# Fitting a three-helix minibinder to ribosome-binding factor A

The binder covers a varied stretch of ribosome-binding factor A: one side of a helix near the N-terminus, neighbouring strands and loops that carry several acidic residues, and the hydrophobic face of the C-terminal helix. The binder has 76 residues in three helices. Its first helix spans much of this surface, the second lies by the loops, and the third meets the target's C-terminal helix.

The target sequence is: MANDIKLERAQSTILRELNLILQREFPDSEFVNSISVHEVRLTNDMSQAKVYYSSMDSEANLGDIEEELKEYAKEIRMLLASRVEMRSVPELKFEYDKSLENANKIEEILKEIK

The starting binder is: HDERRRRILLKFLIHYYRLRERYGDPDDAFRLVASQARRVAKNRGMGEDDFRERRRLFREYVHRIERYFRRRRRRQ

The predicted pose of the binder on its target:
């Protein structure tokens, strides 16, 4: 009960701070500054975090994004460590969010509203 | 051209509702996705006034979809 609440709060905090970091701290990046983080899943000991992301840029190639994320990975984690109050900041594993299944649902709603 | 605008709106809404599941405040989720959309638009050469109008449309459709969901809840 209480551990689940702490875990959920940590995941929400990391999600918000990562989005701010990716958006603001890499103005020279080609792709990293235009991705958004949708979900953060922490292990129970908070040592590892899966970071599910996607890009609004339709011209961005997934491989190029992954390569740029690898290039910035250490700096992203360092910036996160400076922004969150955690004894140990998790290792970050970025995974592309393939679950855009909500797209079909949103399309159906847009047809009904119009 | 209307099809392109519709695709851009759809992409925004998908990202907004995905992110909103994690944010407690829908305004925070909207601002974040709108900021991401603004950066993409700027990188692709869109002017500030053009993006500001697009942002207004994003918010309008979010309100329409929220109304749609409220109406469905009452029927159930």
């Amino acid at each position: 009960m209480a551990n689940d609440i702490k875990l959920e709060r940590a995941q929400s905090t990391i999600l918000r701070e990562l989005n701010l970091i990716l958006q603001r701290e890499f103005p020279d990046s080609e792709f990293v500054n235009s991705i958004s983080v949708h979900e953060v899943r922490l292990t129970n000991d908070m040592s590892q975090a899966k970071v599910y992301y996607s890009s609004m840029d339709s011209e961005a190639n997934l491989g190029d994004i992954e390569e740029e994320l690898k290039e910035y990975a250490k700096e992203i984690r360092m910036l996160l460590a400076s922004r969150v109050e955690m004894r140990s900041v998790p290792e970050l594993k970025f995974e592309y969010d393939k679950s855009l299944e909500n797209a079909n649902k949103i399309e159906e709603i847009l047809k009904e509203i119009k | 051209h209307d099809e392109r605008r519709r695709r851009i709106l759809l992409k925004f809404l998908i990202h907004y509702y995905r992110l909103r599941e994690r944010y407690g405040d829908p305004d925070d989720a909207f601002r974040l996705v709108a900021s991401q959309a603004r950066r993409v638009a700027k990188n692709r050469g869109m002017g500030e006034d053009d993006f500001r109008e697009r942002r207004r449309l994003f918010r309008e459709y979010v309100h329409r979809i929220e109304r749609y969901f409220r109406r469905r809840r009452r029927r159930q």

Every structure and every verdict on binding here comes from computation, with no experimental measurement behind it. Each candidate is made from the incumbent, the best design so far, and compared with it. Mutations are always in the binder.

## The rim and the target's C-terminal helix

The first candidate, L32V, A37L and R44K, is a poorer predicted binder than the start. In the starting design, L32 rests on target N19 and Q23, A37 grazes target M56, and R44 forms salt bridges with target D57 and E59. Lysine keeps the charge but has less reach than arginine. The candidate cannot be placed reliably on the target, so any of the three mutations could be responsible.

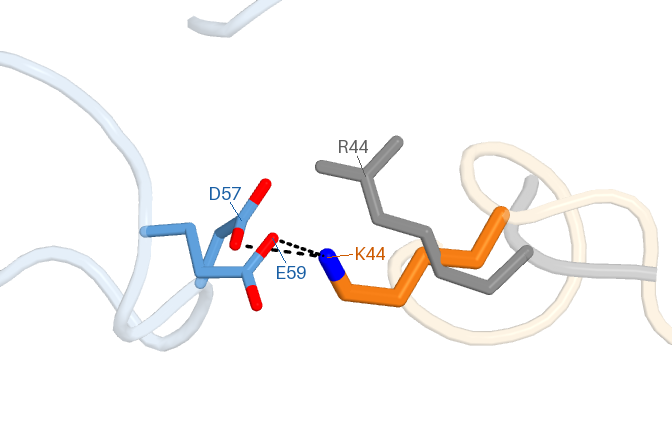
R44K beside target D57 and E59, with the old side chain in gray, the new one in orange and target residues in blue. Each close-up shows one of several predicted models, with close polar atoms joined by dashes; only those that persist from model to model count as bonds in the text.

L13Y with F69P also gives a poorer predicted binder, with no trustworthy model of the complex. Both original residues lie against the target's C-terminal helix, L13 on I106 and L110, and F69 on K105 and I109. Tyrosine may be too bulky for the first site, while proline removes an aromatic ring and probably distorts binder helix 3.

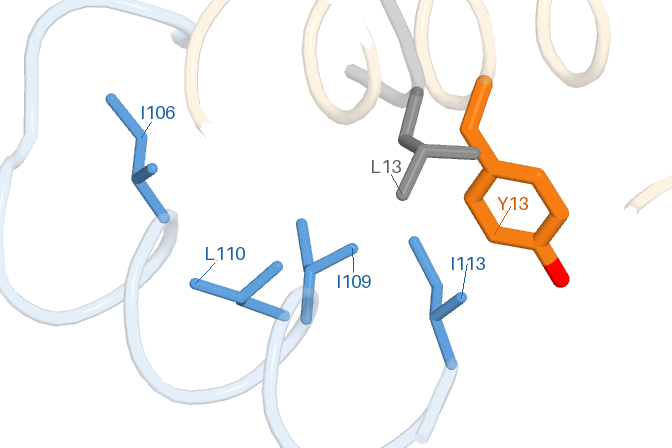
L13Y among target I106, I109, L110 and I113.

Three arginines, L19R, Q36R and A37R, make a poorer predicted binder. The incumbent's Q36 lies along target S34 to S36 and hydrogen bonds to the backbone of I35, while its L19 and A37 make only glancing contacts. Long, charged side chains may be hard to accommodate here, though the candidate's position is too uncertain to show it.

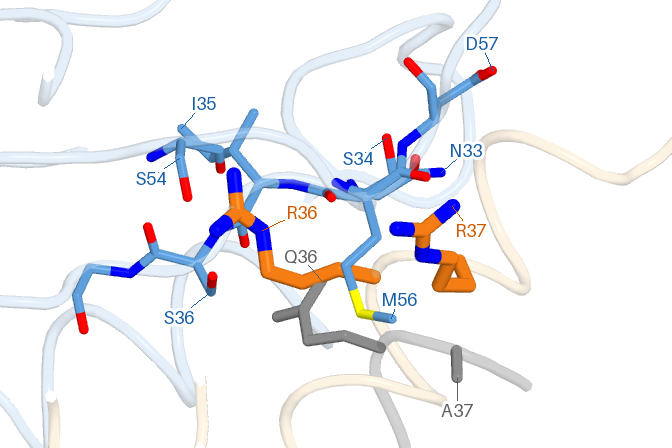
Q36R and A37R near target S34, I35, S36 and M56, with the candidate laid onto the earlier design's pose.

The pair L10R and Y68K yields a poorer predicted binder. Binder L10 packs against target I106 and E107, and Y68 covers target I109, E112 and I113, with a hydrogen bond to E112. Positive charges might seem suited to those glutamates, but they replace side chains that bury isoleucines. That trade is a plausible cause, although no dependable pose emerges.

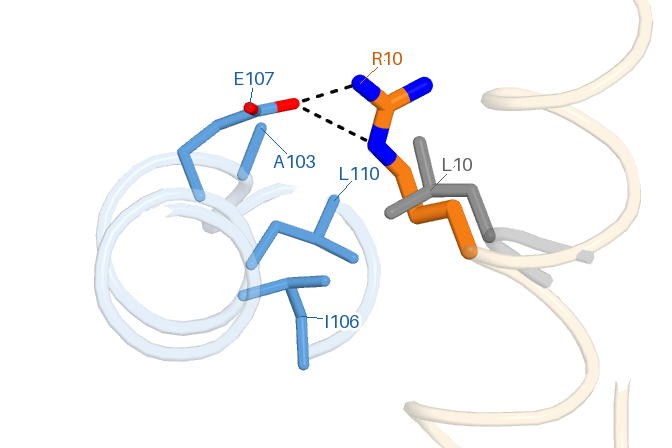
L10R beside target A103, I106, E107 and L110.

## The strands and their flanking helices

With H15Y and Q36E, the candidate is a poorer predicted binder. Binder H15 hydrogen bonds to target S36 and S54 and fits against H38, S55 and M56. Tyrosine needs more room, and glutamate cannot donate a hydrogen bond to a backbone carbonyl as glutamine can. Either could matter, and the binder's placement is again unresolved.

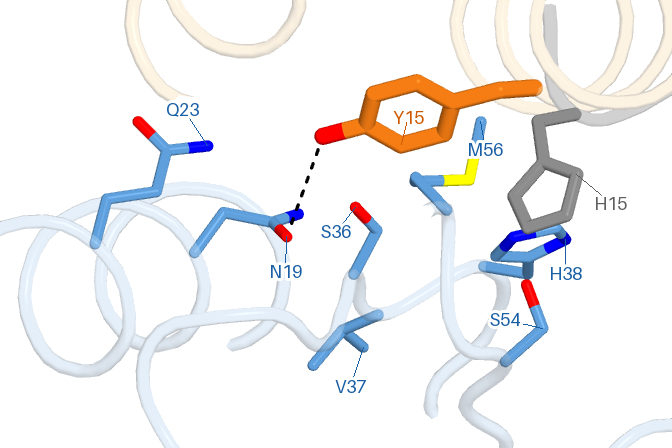
H15Y near target S36, H38, S54 and M56.

H15A with Y23W produces a better predicted binder and becomes the incumbent. Alanine gives up the histidine's hydrogen bonds and only brushes target S36, H38 and M56. Tryptophan keeps the tyrosine's contacts with target L15 and R16 and adds N19. Elsewhere, binder Y17 and R18 reach target I106 and N102, and binder R72 pairs with target E112. A smaller residue at 15 may let the helix settle more comfortably, but the two mutations share the credit.

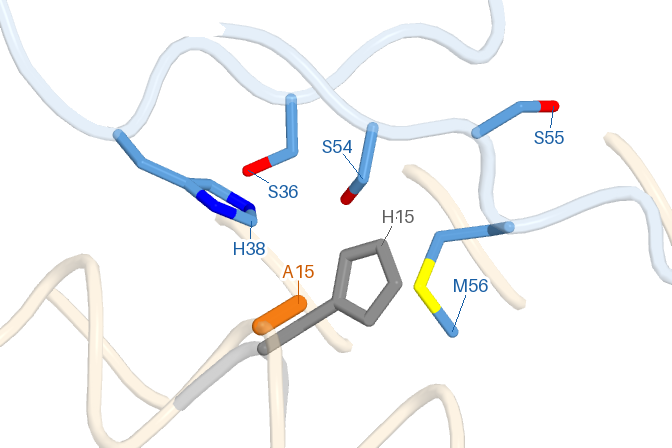
H15A facing target S36, H38, S54, S55 and M56.

L10F and L13E together make a much poorer predicted binder, one that finds no convincing position. In the incumbent, these leucines cover target I106, E107 and L110. Phenylalanine changes the shape of the contact, and glutamate brings a charge to a hydrophobic patch, where shedding its water would be costly.

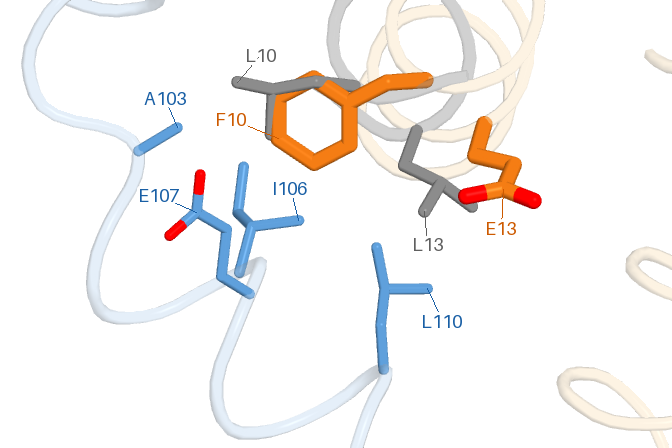
L10F and L13E against target A103, I106, E107 and L110.

## The loops around target N33 and M56

The combination K11A, F12Y and R39K is a poorer predicted binder. Binder K11 and F12 both lean on target M56, with K11 also reaching S58, while R39 touches target N33 and hydrogen bonds to the backbone of Q23. The mutations shorten or alter all three side chains, and without a reliable complex their effects cannot be separated.

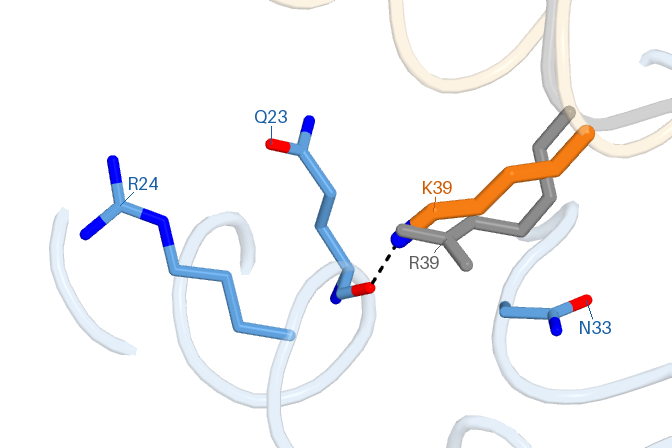
R39K near target Q23, R24 and N33.

A37V plus R44M gives a far poorer predicted binder, again with an uncertain placement. Methionine cannot reproduce the salt bridge from binder R44 to target D57. Valine adds a branched side chain, less suited to a helix, where A37 just meets target M56. Every substitution so far at 37 has enlarged the alanine, but always alongside other mutations.

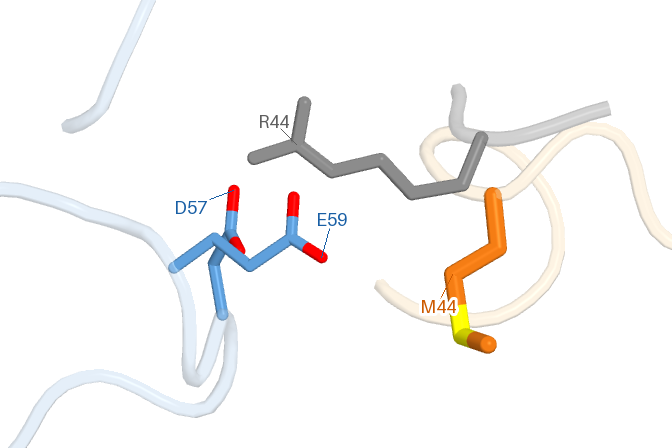
R44M beside target D57 and E59.

W23L, R39N and V40A give a much better predicted binder, and all three are carried forward. The new N39 keeps the hydrogen bond to the backbone of target Q23 and adds one to the backbone of N33. Alanine at 40 still contacts target M56 and D57, while leucine at 23 retains only target L15. Binder L19 and L32 now pack against target L15 and L20, and binder D28 forms a salt bridge with target R16. All three side chains shrink, which suggests a closer seating of the binder, though no single mutation can be credited.

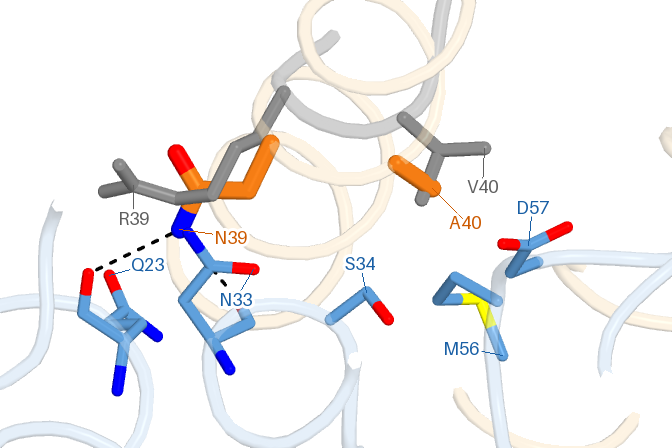
R39N and V40A among target Q23, N33, S34, M56 and D57.

The next candidate, K11H, N43A and R54M, is a far poorer predicted binder. The incumbent's K11 hydrogen bonds to the backbone of target S55 and lies against M56 and S58, whereas histidine retains only S58. Alanine at 43 loses hydrogen bonds to target N33 and the backbone of E30. Binder position 54 has no lasting target contact in either design, so the missing loop contacts are the likelier explanation.

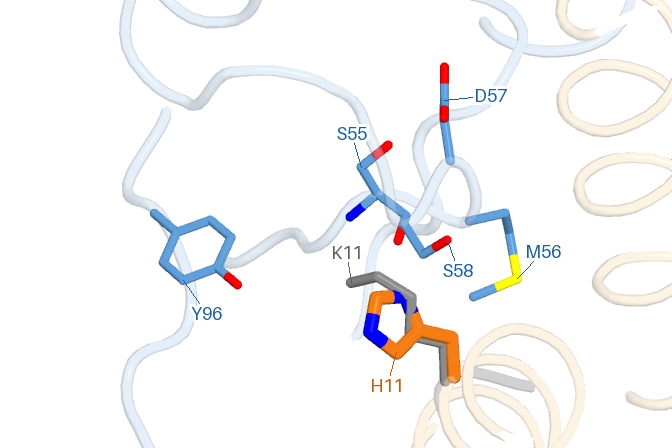
K11H beside target S55, M56, D57, S58 and Y96.

K11R with Y61K leaves predicted binding about the same, and the incumbent stays. Arginine reproduces the lysine's contacts with target S55, M56 and S58, as a long, flexible hydrogen-bond donor might. Lysine at 61 still touches target L110 but loses I113 and the hydrogen bond to the backbone of K114. Those contacts at the target's very end appear dispensable or compensated.

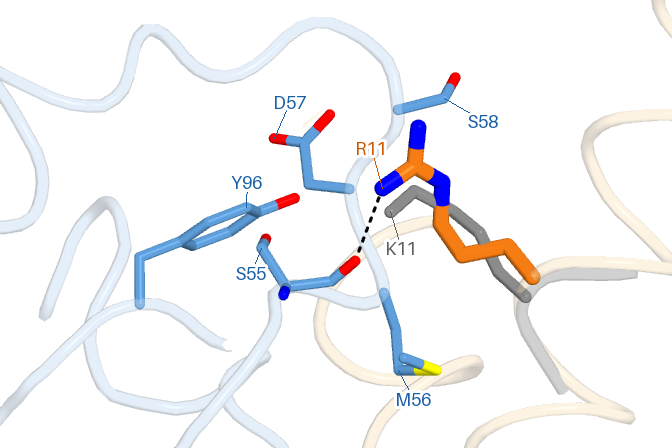
K11R beside target S55, M56, D57, S58 and Y96.

A15I and V33L make a much poorer predicted binder. Both new residues still touch target M56, and I15 also reaches target L100. However, binder R18 loses its salt bridge to target E39, and binder K11 leaves target S58. The extra bulk may shift helix 1, so that the added hydrophobic contact comes at the expense of its neighbours.

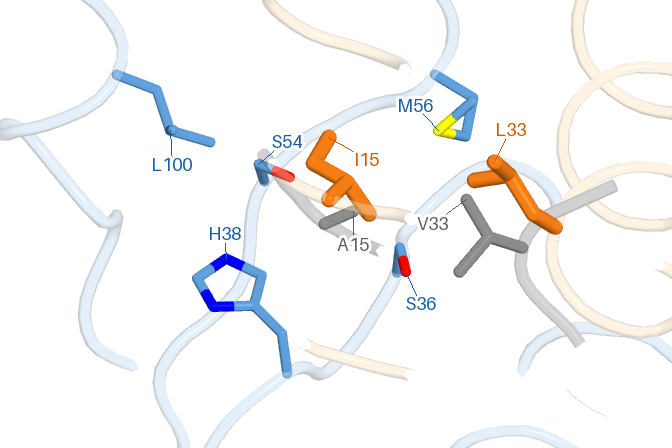
A15I and V33L near target S36, H38, S54, M56 and L100.

Pairing K11R with I14V gives a comparable predicted binder, and neither mutation is kept. Arginine again preserves the contacts with the target's S55 to S58 loop. Valine stays on target A103 but no longer reaches I106, while binder F12 and A15 pick up target M56 and H38. A modest trim at 14 seems tolerable in this setting.

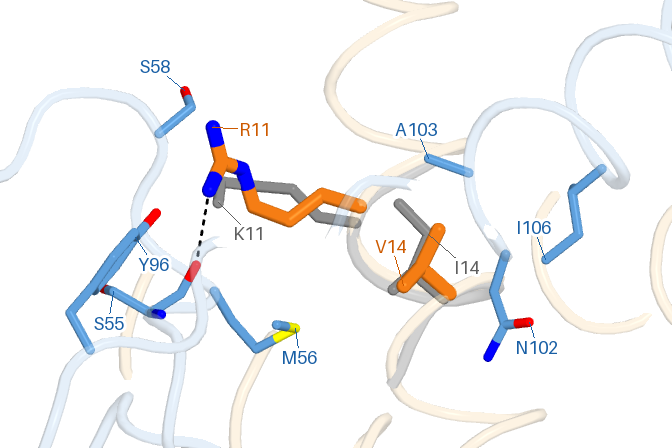
K11R and I14V with target S55, M56, S58, A103 and I106.

## Helix 1 along the strands, helix 2 beside target Q23

R22Y with N39Q is a far poorer predicted binder. Tyrosine keeps packing against target L15 and E39 and adds S12, but cannot form the arginine's salt bridge to E39. Glutamine, only one methylene longer than asparagine, loses the backbone hydrogen bonds to target Q23 and N33. Binder L32 also loses target L20 and its own backbone hydrogen bond to target Q23.

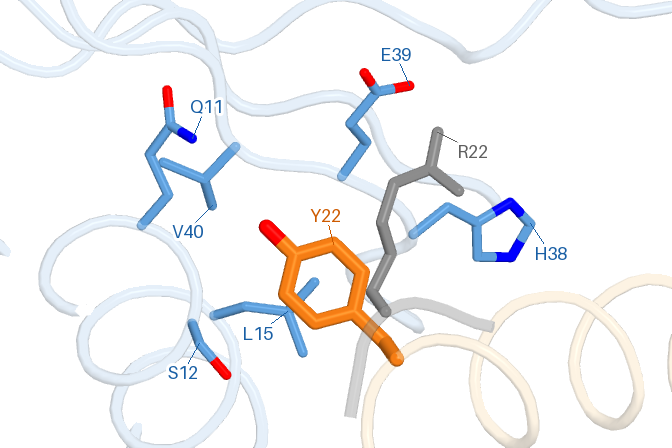
R22Y near target S12, L15, H38 and E39.

R22T and Y61K give a similar predicted binder, leaving the incumbent in place. Threonine touches only target L15, and K61 again retains only target L110. The salt bridge from position 22 to target E39 can evidently go at little net cost. That points toward N39Q in the previous candidate, although the bulk of tyrosine at 22 remains a possible cause.

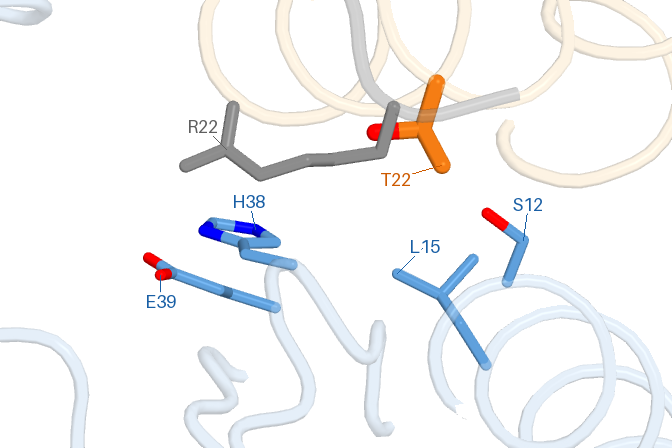
R22T near target S12, L15, H38 and E39.

D28P, N39D and R72G produce a much poorer predicted binder. Proline and glycine remove the salt bridges to target R16 and E112, respectively, and both tend to destabilize helices. Aspartate has nearly the shape of asparagine but lacks its donor group. It stays against target N33 yet loses both backbone hydrogen bonds, as expected if their partners are carbonyl oxygens.

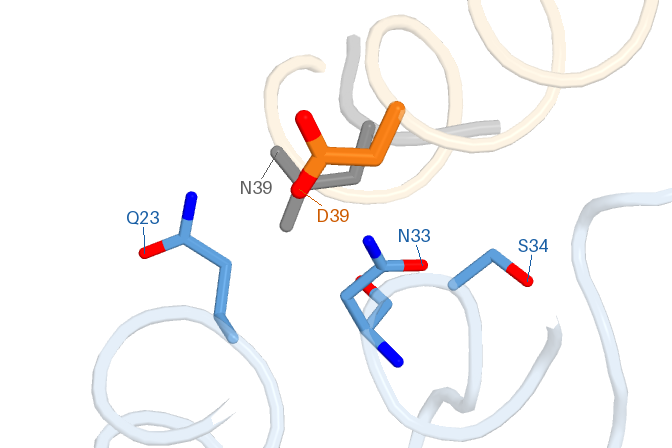
N39D beside target Q23, N33 and S34.

The trio I14L, R22L and N39T is also a far poorer predicted binder. L14 exchanges target A103 for N102 while keeping I106, and L22 packs on target L15 and E39 without a salt bridge. Threonine hydrogen bonds to target Q23 but does not recreate the asparagine's two backbone bonds. As with glutamine and aspartate at 39, binder L32 loses its backbone hydrogen bond to target Q23, suggesting that N39 helps position helix 2.

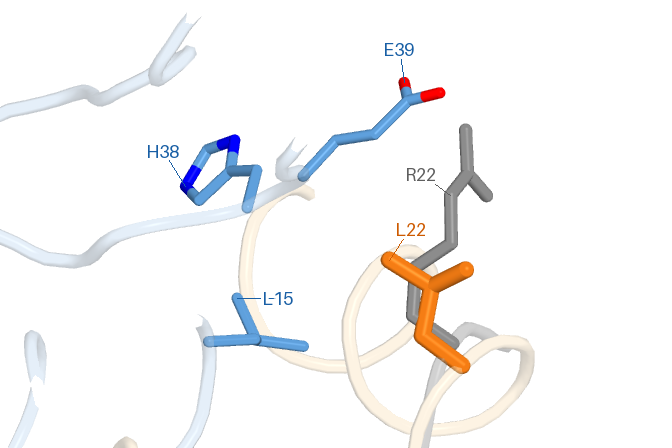
R22L beside target L15, H38 and E39.

I14A with A15L gives a poorer predicted binder. Alanine at 14 only skims target L100, A103 and I106, while leucine at 15 spreads over target S36, H38, M56 and L100. As in the candidate with isoleucine at 15, binder R18 loses its salt bridge to target E39 and binder K11 loses target S58. The recurrence suggests crowding at 15, though weaker packing at 14 may contribute.

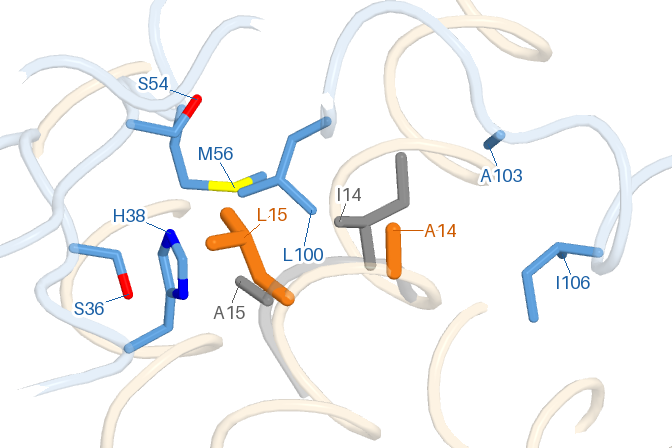
A15L and I14A among target S36, H38, M56, L100, A103 and I106.

## The resulting complex

The best design overall is the incumbent formed by W23L, R39N and V40A. It differs from the start by H15A, Y23L, R39N and V40A, and is a much better predicted binder with a confidently modelled interface.

Its sequence is: HDERRRRILLKFLIAYYRLRERLGDPDDAFRLVASQARNAAKNRGMGEDDFRERRRLFREYVHRIERYFRRRRRRQ

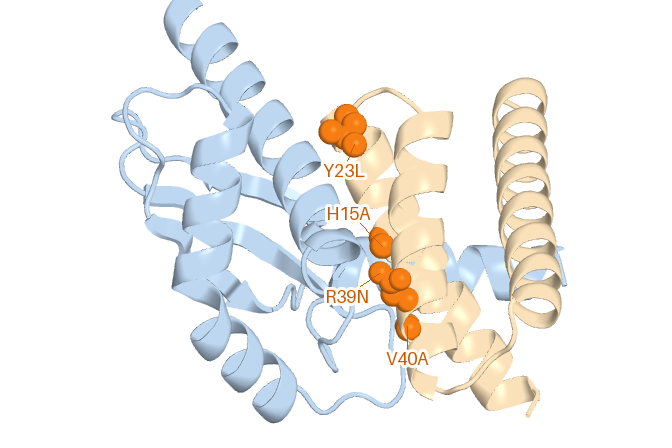
The whole final complex, with the target in pale blue, the binder in pale orange and the side chains that differ from the start as orange spheres.

## What this target wants

The predictions favor hydrophobic cover for the target's C-terminal helix. Binder L10, L13 and I14 lie over target A103, I106 and L110, while I65, Y68 and F69 cover target I109. Candidates that put charges at binder positions 10, 13 or 68, or proline at 69, are all poorer predicted binders.

Near target M56, the predictions favor small residues: alanine at binder positions 15, 37 and 40. Larger residues at 15 can add contacts without improving predicted binding. Leucine suffices at 23, against target L15.

The loops call for precisely placed polar groups. The favored set is asparagine at binder position 39 for the backbone of target Q23 and N33, asparagine at 43 for target E30 and N33, and lysine or arginine at 11 for target S55. Binder Q36 adds hydrogen bonds to target N19 and S36. Even close relatives of asparagine at 39 are best avoided.

Among the charges, the predictions favor keeping binder R18 against target E39 and D97, R44 against target D57, D28 against target R16 and R72 against target E112. Binder positions 22 and 61 are more forgiving, accepting threonine and lysine. Since every candidate carries several mutations, these preferences are inferences from combinations.